The target was a YmaF family protein from Bacillales.

Target sequence: MSKQKKQAKIRIDGDHAHDFQLVFYDGALPEHVHPYKGETSYDFHHYHRIFGVTAPAPTGVPHVHKFEGTTTFDDGHKHNYAGVTGPAIPLPDGSHYHILEGETTVDARPGGPPHAHSYWGITEK

Starting antibody Fv, numbered sequentially along each chain: VH: QVQLVQSGPEVKKPGTSMKISCKASGFHFNRYYIQWVRQARGQRLEWIGWILLDNGETNYAQKFQERVTITRDMSTSTAYMELSSLRSEDTAVYYCAASFYSTLIMKYWGQGTLVTVSS VL: DIQMTQSPSSLSASVGDRVTITCRASQSLPYGANWYQQKPGRAPKLLIYADDILKSGVPSRFSGSGSGTDFTLTISSLQPEDFATYYCQQWSGLPSTFGQGTKLEIK

Here is the predicted structure of the unmutated complex.
């Protein structure tokens, strides 16, 4: 077993330089995740919120993140969701974020009409 | 629920143009793409281009760049795809498909429009 | 352009069989691969996106796997309604491109 570390430093910050280190093990790039938050569409007189942490994706290359979760409990029920973010959107300080969009599973409060919501969110840096 | 309804089939002569429509309904958001693909008999799906309905921004495959124009009418939530200088090789079923703003994943499809180009 | 190569081009199988269709991209796909089902005379229908995420409403007998350049669609127990042509697709580069298709025939 042989690993070769290669280091690249990137400065990302308007006021201060931040270094991060790209470490390669057997050709694999380092990975990262993003916390995210968002909201569903307003349907049937309510909406839900989404939040969580994305699945990992490679750092320093074009990428997207998978995500899944359950909405907040509102109007007596909740929904599941799963999807993939859009590509990284760069920020002036060298960091990036992603947009989350999709539709939830169908659910309802007891005795209520079955429905799904669209949702929208963004990740943190 | 999201639906895409396309205009009806067309028969065209070589050298003319065709223009097909794709009316979208059931979206809660104004920011989404309409993408266009085509499929000749027995062939794979071929991407033509997209339009972002919010601002009218387009992107075309290089193969079609000089002959295709994709437009939209925000008041009717309708996208249009026009292909000029038609040839017999353009005979195909043309599909529109919708994608959320953040991705180009074709989640919803129109029913297809057969365009036949014959002399 | 990113080329998508599907295998096999066609296959015949019996109800209840496990079926596997593969797709290879000419370069790594950072945004993953999608899979579509198309029945004769009908528009394609999205089954799976981002390699392994099942679209809502698609039966759980469909699953996807793979990463990088190699991707697989699996039907765990083939049903009569699964007779169709299946396509993989990439959207990591423009133009978006599709595989040539796999025609699945039910015995």

Every structure here was modelled and every binding outcome predicted from those models, with nothing measured.

## Trial 1: L:Y31V

The binder was changed by L:Y31V, in CDR-L1 (L: and H: mark its light and heavy chains, and target residues carry no prefix). The tyrosine had rested against P62, H63, V64 and P87 in the target's loops. What followed was a severe impairment of predicted binding, and the starting design remained the baseline. The variant could not be placed reliably on the target. Valine was probably too short to span this patch, and it lacked the flat aromatic face that suits proline rings.

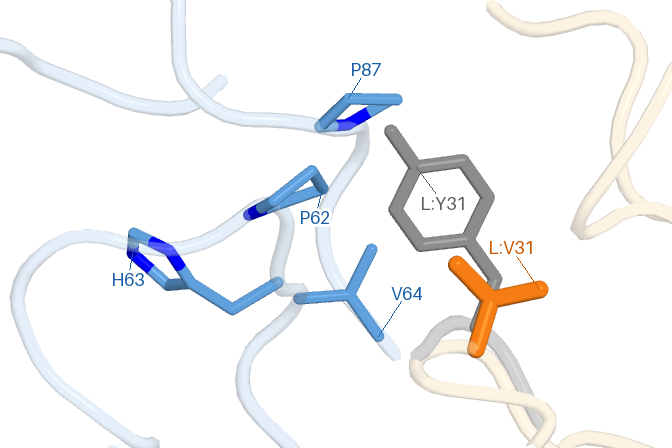
L:Y31V laid onto the earlier pose, with the old side chain in gray, the new one in orange and target residues P62, H63, V64 and P87 in blue. Here and below, any dashes link polar atoms that lie close in one sampled model; the text follows the consensus of the predictions, so the two can differ.

## Trial 2: L:D51E

L:D51E lengthened a CDR-L2 aspartate that only grazed target K66. The thing to know about this swap was that it greatly weakened the modelled interaction, so it was dropped. The glutamate did form a salt bridge with K66, but the binder shifted, taking H:F29 off S118 and W120, and L:W91 off P87. The longer side chain may have gained its charge pair at the expense of the fit elsewhere.

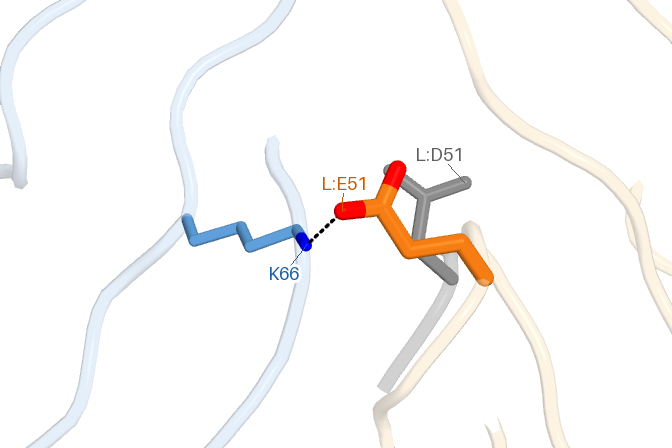
L:D51E beside target K66.

## Trial 3: H:I105V

H:I105V trimmed a methyl group from a CDR-H3 isoleucine in marginal contact with V84. With the swap introduced, what we saw was far looser predicted binding, and isoleucine stayed. No dependable pose emerged. So faint a contact hardly explained the loss, though the isoleucine may have supported the shape of its own loop.

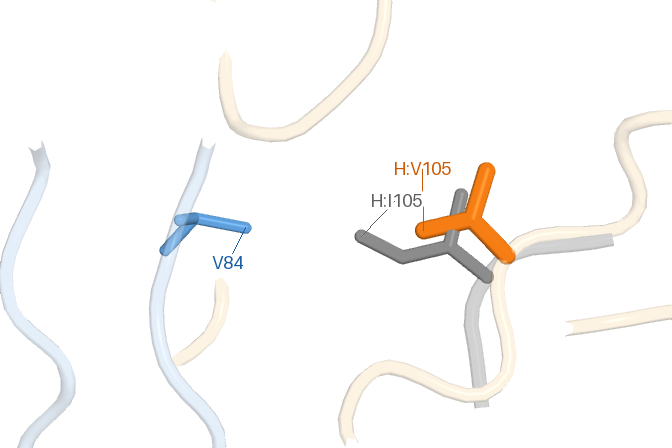
H:I105V near target V84.

## Trial 4: L:Y49K

L:Y49K replaced a framework tyrosine that lay over the target's strand at G83 and V84 and hydrogen-bonded to the backbone of A82. With lysine there, affinity was expected to fall sharply, and the baseline was kept. The model found no convincing way to seat the variant. Glycine leaves a strand's backbone exposed, and a flexible, charged chain was probably a poor substitute for a ring on that flat surface.

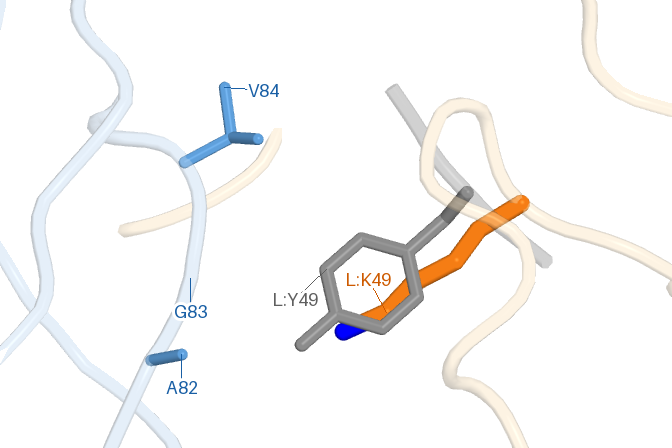
L:Y49K with target A82, G83 and V84.

## Trial 5: L:Y49W

The same tyrosine, over A82, G83 and V84, was changed to a larger aromatic by L:Y49W. The predicted consequence was a large impairment of binding, and the swap was discarded. Again the pose was uncertain. An aromatic ring alone was apparently not enough, and the indole may have been too bulky for the space.

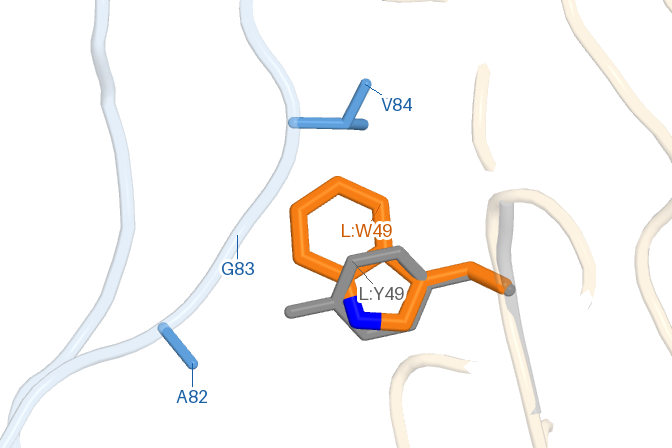
L:Y49W laid onto the earlier pose, with target A82, G83 and V84.

## Trial 6: H:L53I

H:L53I moved the branch point of a CDR-H2 side chain that made no persistent contact with the target. This swap strengthened the predicted interaction, and the variant became the baseline. The isoleucine did not engage the target either, so the contacts offered no explanation. An indirect effect on loop conformation was possible.

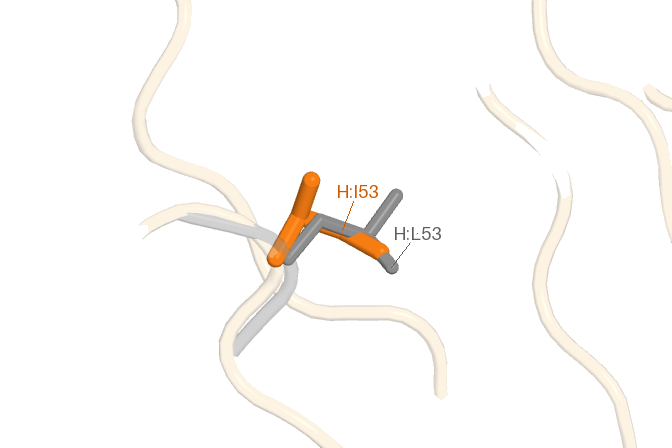
H:L53I, with no target residue near enough to draw.

## Trial 7: H:I105E

H:I105E put an acid in place of the CDR-H3 isoleucine that brushed V84. When it went in, the model gave much looser binding, and the swap was not kept. There was no trustworthy pose to inspect. A charge would probably be costly in nonpolar surroundings, but since valine had also fared badly, the size and shape of isoleucine seemed to matter as well.

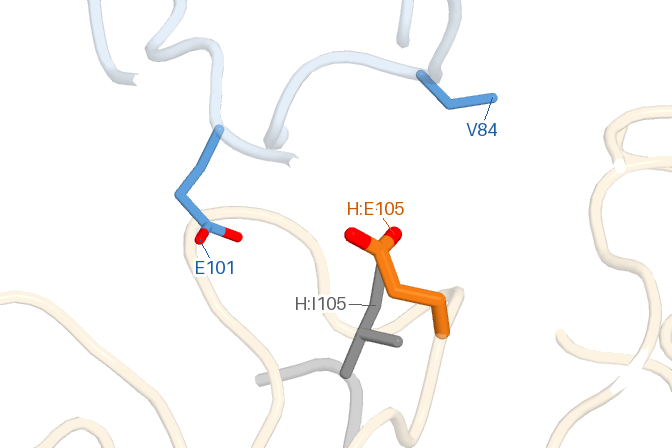
H:I105E with target V84 and E101.

## Trial 8: H:H28Y/H:I105F

H:H28Y/H:I105F enlarged two side chains at once. In the baseline, the CDR-H1 histidine touched S41 and S118 and hydrogen-bonded to D43 and S118, while the isoleucine just reached V84. With both swaps, expected affinity dropped steeply, and neither was carried forward. The complex could not be modelled with confidence. Tyrosine may have disrupted the histidine's hydrogen bonds, or phenylalanine may have crowded an already sensitive position, but the trial could not separate the two.

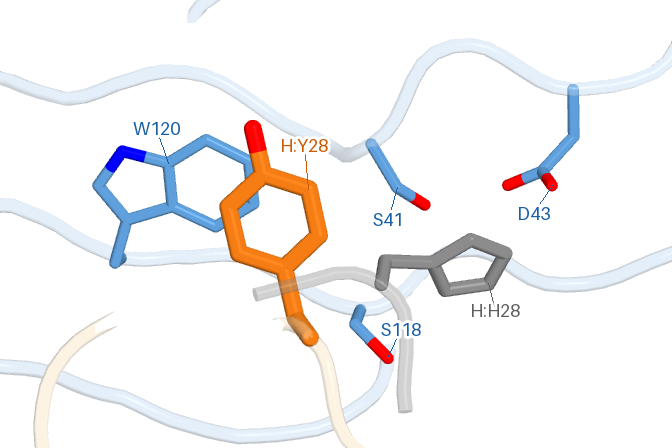
H:H28Y among target S41, D43, S118 and W120.

## Trial 9: H:Y108T

The end of CDR-H3 was changed by H:Y108T, removing a tyrosine that hydrogen-bonded to E103. Predicted binding was heavily impaired, so the tyrosine was retained. Threonine made no lasting contact with the target, and the binder moved. H:H28 lost its contact with S41 and its hydrogen bond to S118, and H:F29 came away from W120. Such distant losses suggested that a small, polar, β-branched residue had disturbed how the heavy chain sat.

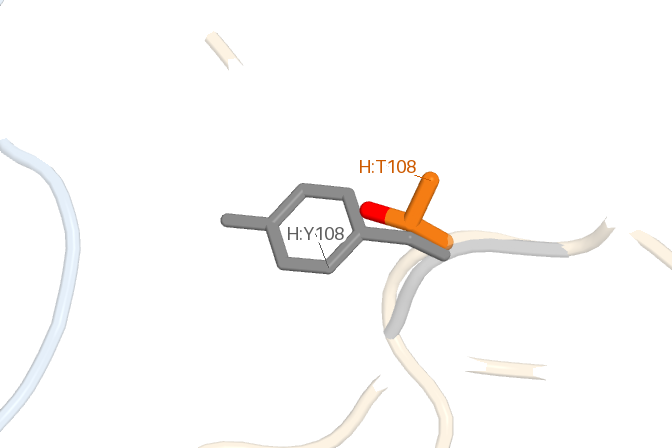
H:Y108T, with the old binder laid onto the new pose and no target residue close enough to show.

## Trial 10: H:K107R/L:Y49F

H:K107R/L:Y49F altered a CDR-H3 lysine that formed a salt bridge with E103, along with the framework tyrosine over A82, G83 and V84. The point about this pair was that it strengthened the computed interaction, and both swaps joined H:L53I in the baseline.

In this model the arginine only skimmed target E101 and G102, while the phenylalanine still covered G83 and V84 without the hydrogen bond to A82. L:I53 picked up A82 and L:W91 picked up V84, although H:F100 lost a contact with E103. Neither swap could be credited alone. Set beside the lysine and tryptophan results, however, the trial suggested that L:49 needed a six-membered ring and could spare the hydroxyl.

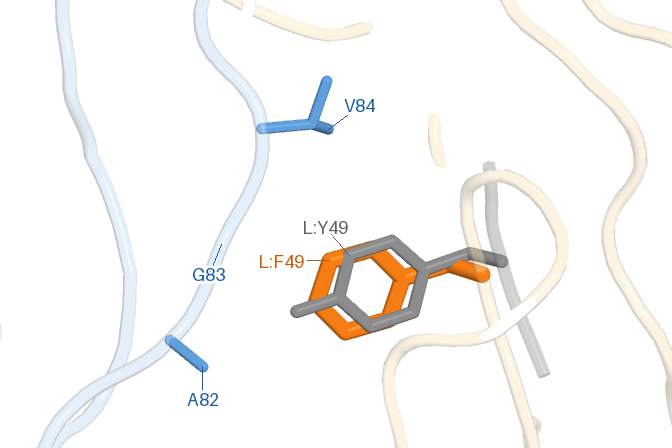
L:Y49F with target A82, G83 and V84.

## Trial 11: H:F29R/H:Y108F

H:F29R/H:Y108F replaced a CDR-H1 phenylalanine lying against Y119 and W120, and the tyrosine that both touched and hydrogen-bonded to E103. On introducing them, we saw essentially steady predicted binding, and the baseline stood. The arginine reached W120 but not Y119, H:F108 stayed against E103 without the hydrogen bond, and H:F100 regained E103. Neither the ring at H:29 nor the hydroxyl at H:108 looked essential, though opposing effects could have cancelled.

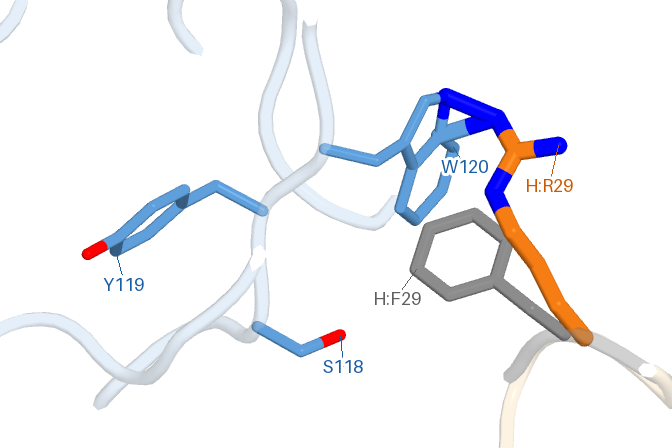
H:F29R beside target S118, Y119 and W120.

## Trial 12: H:Y33R

H:Y33R placed a positive charge in CDR-H1, where the tyrosine had no consistent contact with the target. With arginine there, affinity was predicted to increase, and the swap entered the baseline. The arginine made no stable contact of its own, but the interface rearranged. H:H28 and H:R31 settled against W120 as H:F29 left it, H:H28 released S41, and L:W91 moved from V84 to P87. The benefit was presumably indirect, perhaps a reseating of CDR-H1 around the target's tryptophan.

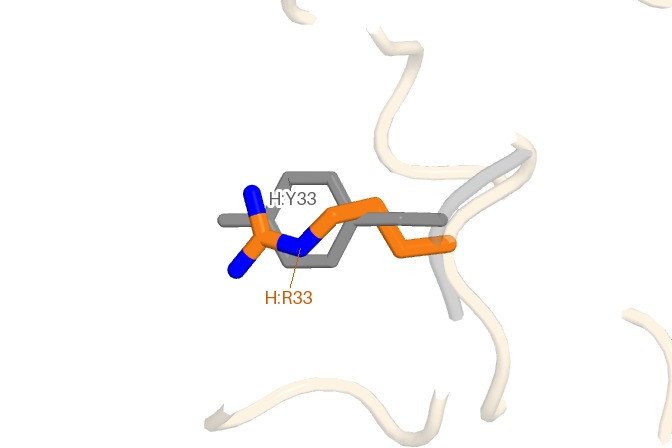
H:Y33R, with no target residue within drawing distance.

## Trial 13: H:S102K

CDR-H3 was changed by H:S102K. The serine had touched I99 and hydrogen-bonded to target E101 through both backbone and side chain. What followed was impaired binding in the prediction, and serine was kept. Lysine preserved the I99 contact and the backbone bond but lost the side-chain bond, while H:Y101 came off I99 and H:H28 off W120. Despite the nearby glutamate, no salt bridge appeared. A short hydrogen-bond donor probably fitted this close approach better than a long cation.

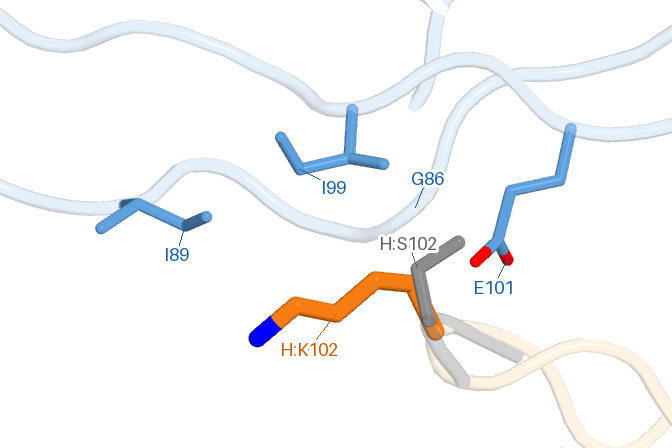
H:S102K with target G86, I89, I99 and E101.

## Trial 14: H:Y101E

H:Y101E replaced the neighbouring tyrosine, which leaned on I99 and made a backbone hydrogen bond to target E101. The thing to note was that it left the predicted interaction much as it was, so the baseline did not change. The backbone bond survived, while the contact with I99 disappeared, as did that between H:H28 and W120. The position seemed to contribute chiefly through its main chain, which would explain why even an acid was tolerated.

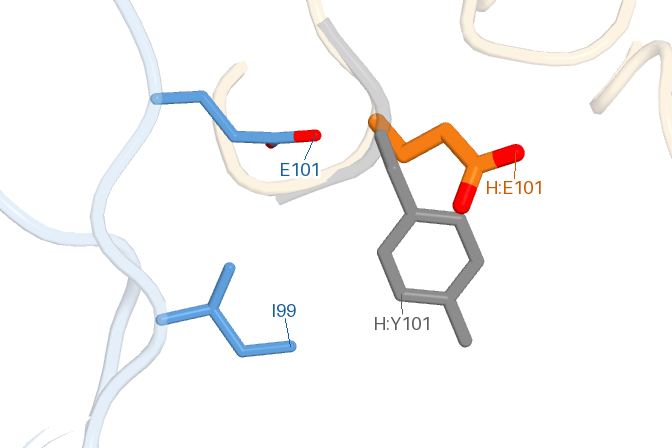
H:Y101E with target I99 and E101.

## Trial 15: H:Y108L

H:Y108L substituted an aliphatic side chain for the tyrosine that lay against E103 and hydrogen-bonded to it. With leucine introduced, modelled binding held roughly steady, and the swap was not adopted. Leucine had no sustained target contact and H:H28 lost W120, but L:D51 gained a salt bridge with K66, which may have compensated. The tyrosine's hold on E103 thus looked dispensable. Leucine and phenylalanine perhaps supplied nonpolar bulk that threonine lacked, although each was tried on a different baseline.

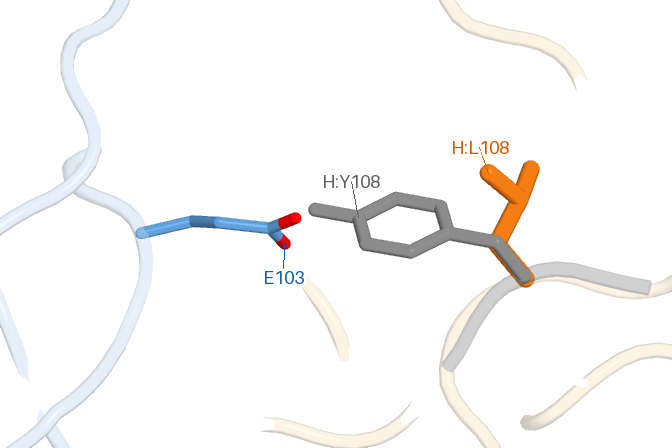
H:Y108L near target E103.

## Trial 16: L:Y31R

L:Y31R put a long, charged side chain in place of the tyrosine spanning P62, H63, V64 and P87. In that event, affinity was predicted to decrease greatly, and the tyrosine stayed. Arginine kept V64 and P87 but gave up P62 and H63, and a new salt bridge from L:D51 to K66 did not make up the difference. Together with the valine result, this suggested that the patch needed a broad ring, which length alone could not replace.

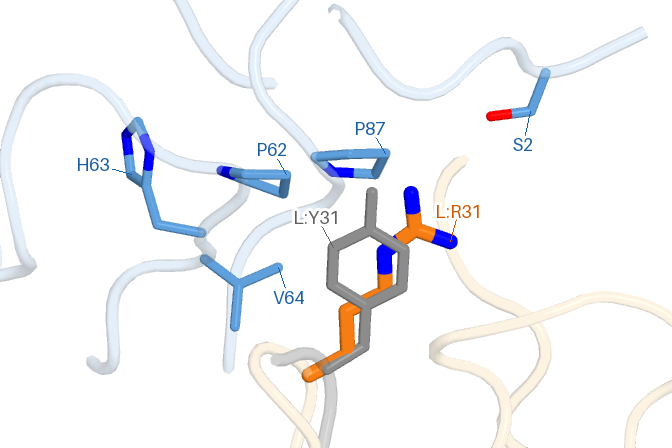
L:Y31R with target S2, P62, H63, V64 and P87.

## The best design and what the target wanted

The best design was the one from trial 12, carrying H:Y33R/H:L53I/H:K107R/L:Y49F. It was predicted to bind far better than the start, and its interface was modelled with confidence.

Final sequence: VH: QVQLVQSGPEVKKPGTSMKISCKASGFHFNRYRIQWVRQARGQRLEWIGWILIDNGETNYAQKFQERVTITRDMSTSTAYMELSSLRSEDTAVYYCAASFYSTLIMRYWGQGTLVTVSS VL: DIQMTQSPSSLSASVGDRVTITCRASQSLPYGANWYQQKPGRAPKLLIFADDILKSGVPSRFSGSGSGTDFTLTISSLQPEDFATYYCQQWSGLPSTFGQGTKLEIK

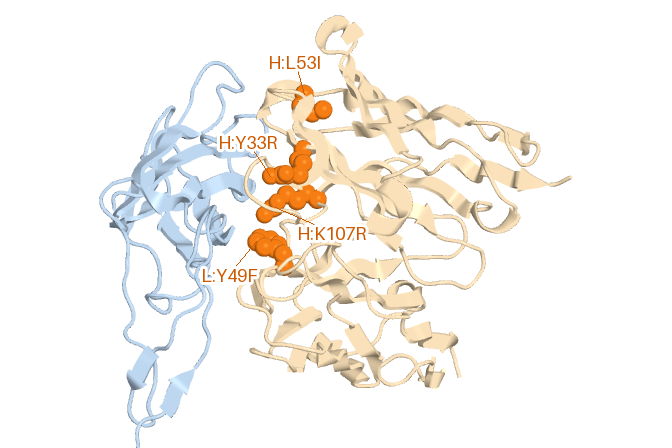
The whole final complex, with the target in pale blue, the binder in pale orange and the side chains that differ from the start as orange spheres.

On the light chain, the predictions favored well-fitted aromatic rings: tyrosine at L:31 across P62, H63, V64 and P87, and phenylalanine or tyrosine at L:49 over G83 and V84. Around them, L:P30 met P62, L:W91 met P87, and L:I53 lay along K66, A82 and G83. K66 was also held by a backbone hydrogen bond from L:A50 and a salt bridge from L:D52. None of these supporting positions was varied.

On the heavy chain, they favored CDR-H3 running beside the target's strand, with H:F100 against E101 and G102, backbone hydrogen bonds to E101 from H:101 and H:102, and a small polar side chain at H:102. In the final model, the basic H:R107 and L:K55 paired with E103, while H:H28 and H:R31 lay against W120. Isoleucine was preferred at H:105, whereas H:101 tolerated glutamate and H:108 accepted other large nonpolar residues. Isoleucine at H:53 and arginine at H:33 improved predicted binding without steadily touching the target.

The predictions argued against losing the ring at L:31, placing lysine or tryptophan at L:49, lengthening L:D51 or H:S102, replacing H:I105, and putting threonine at H:108. Above all they favored preserving the fit of the whole interface, since a new salt bridge did not rescue a variant that had shifted its pose or lost a key ring.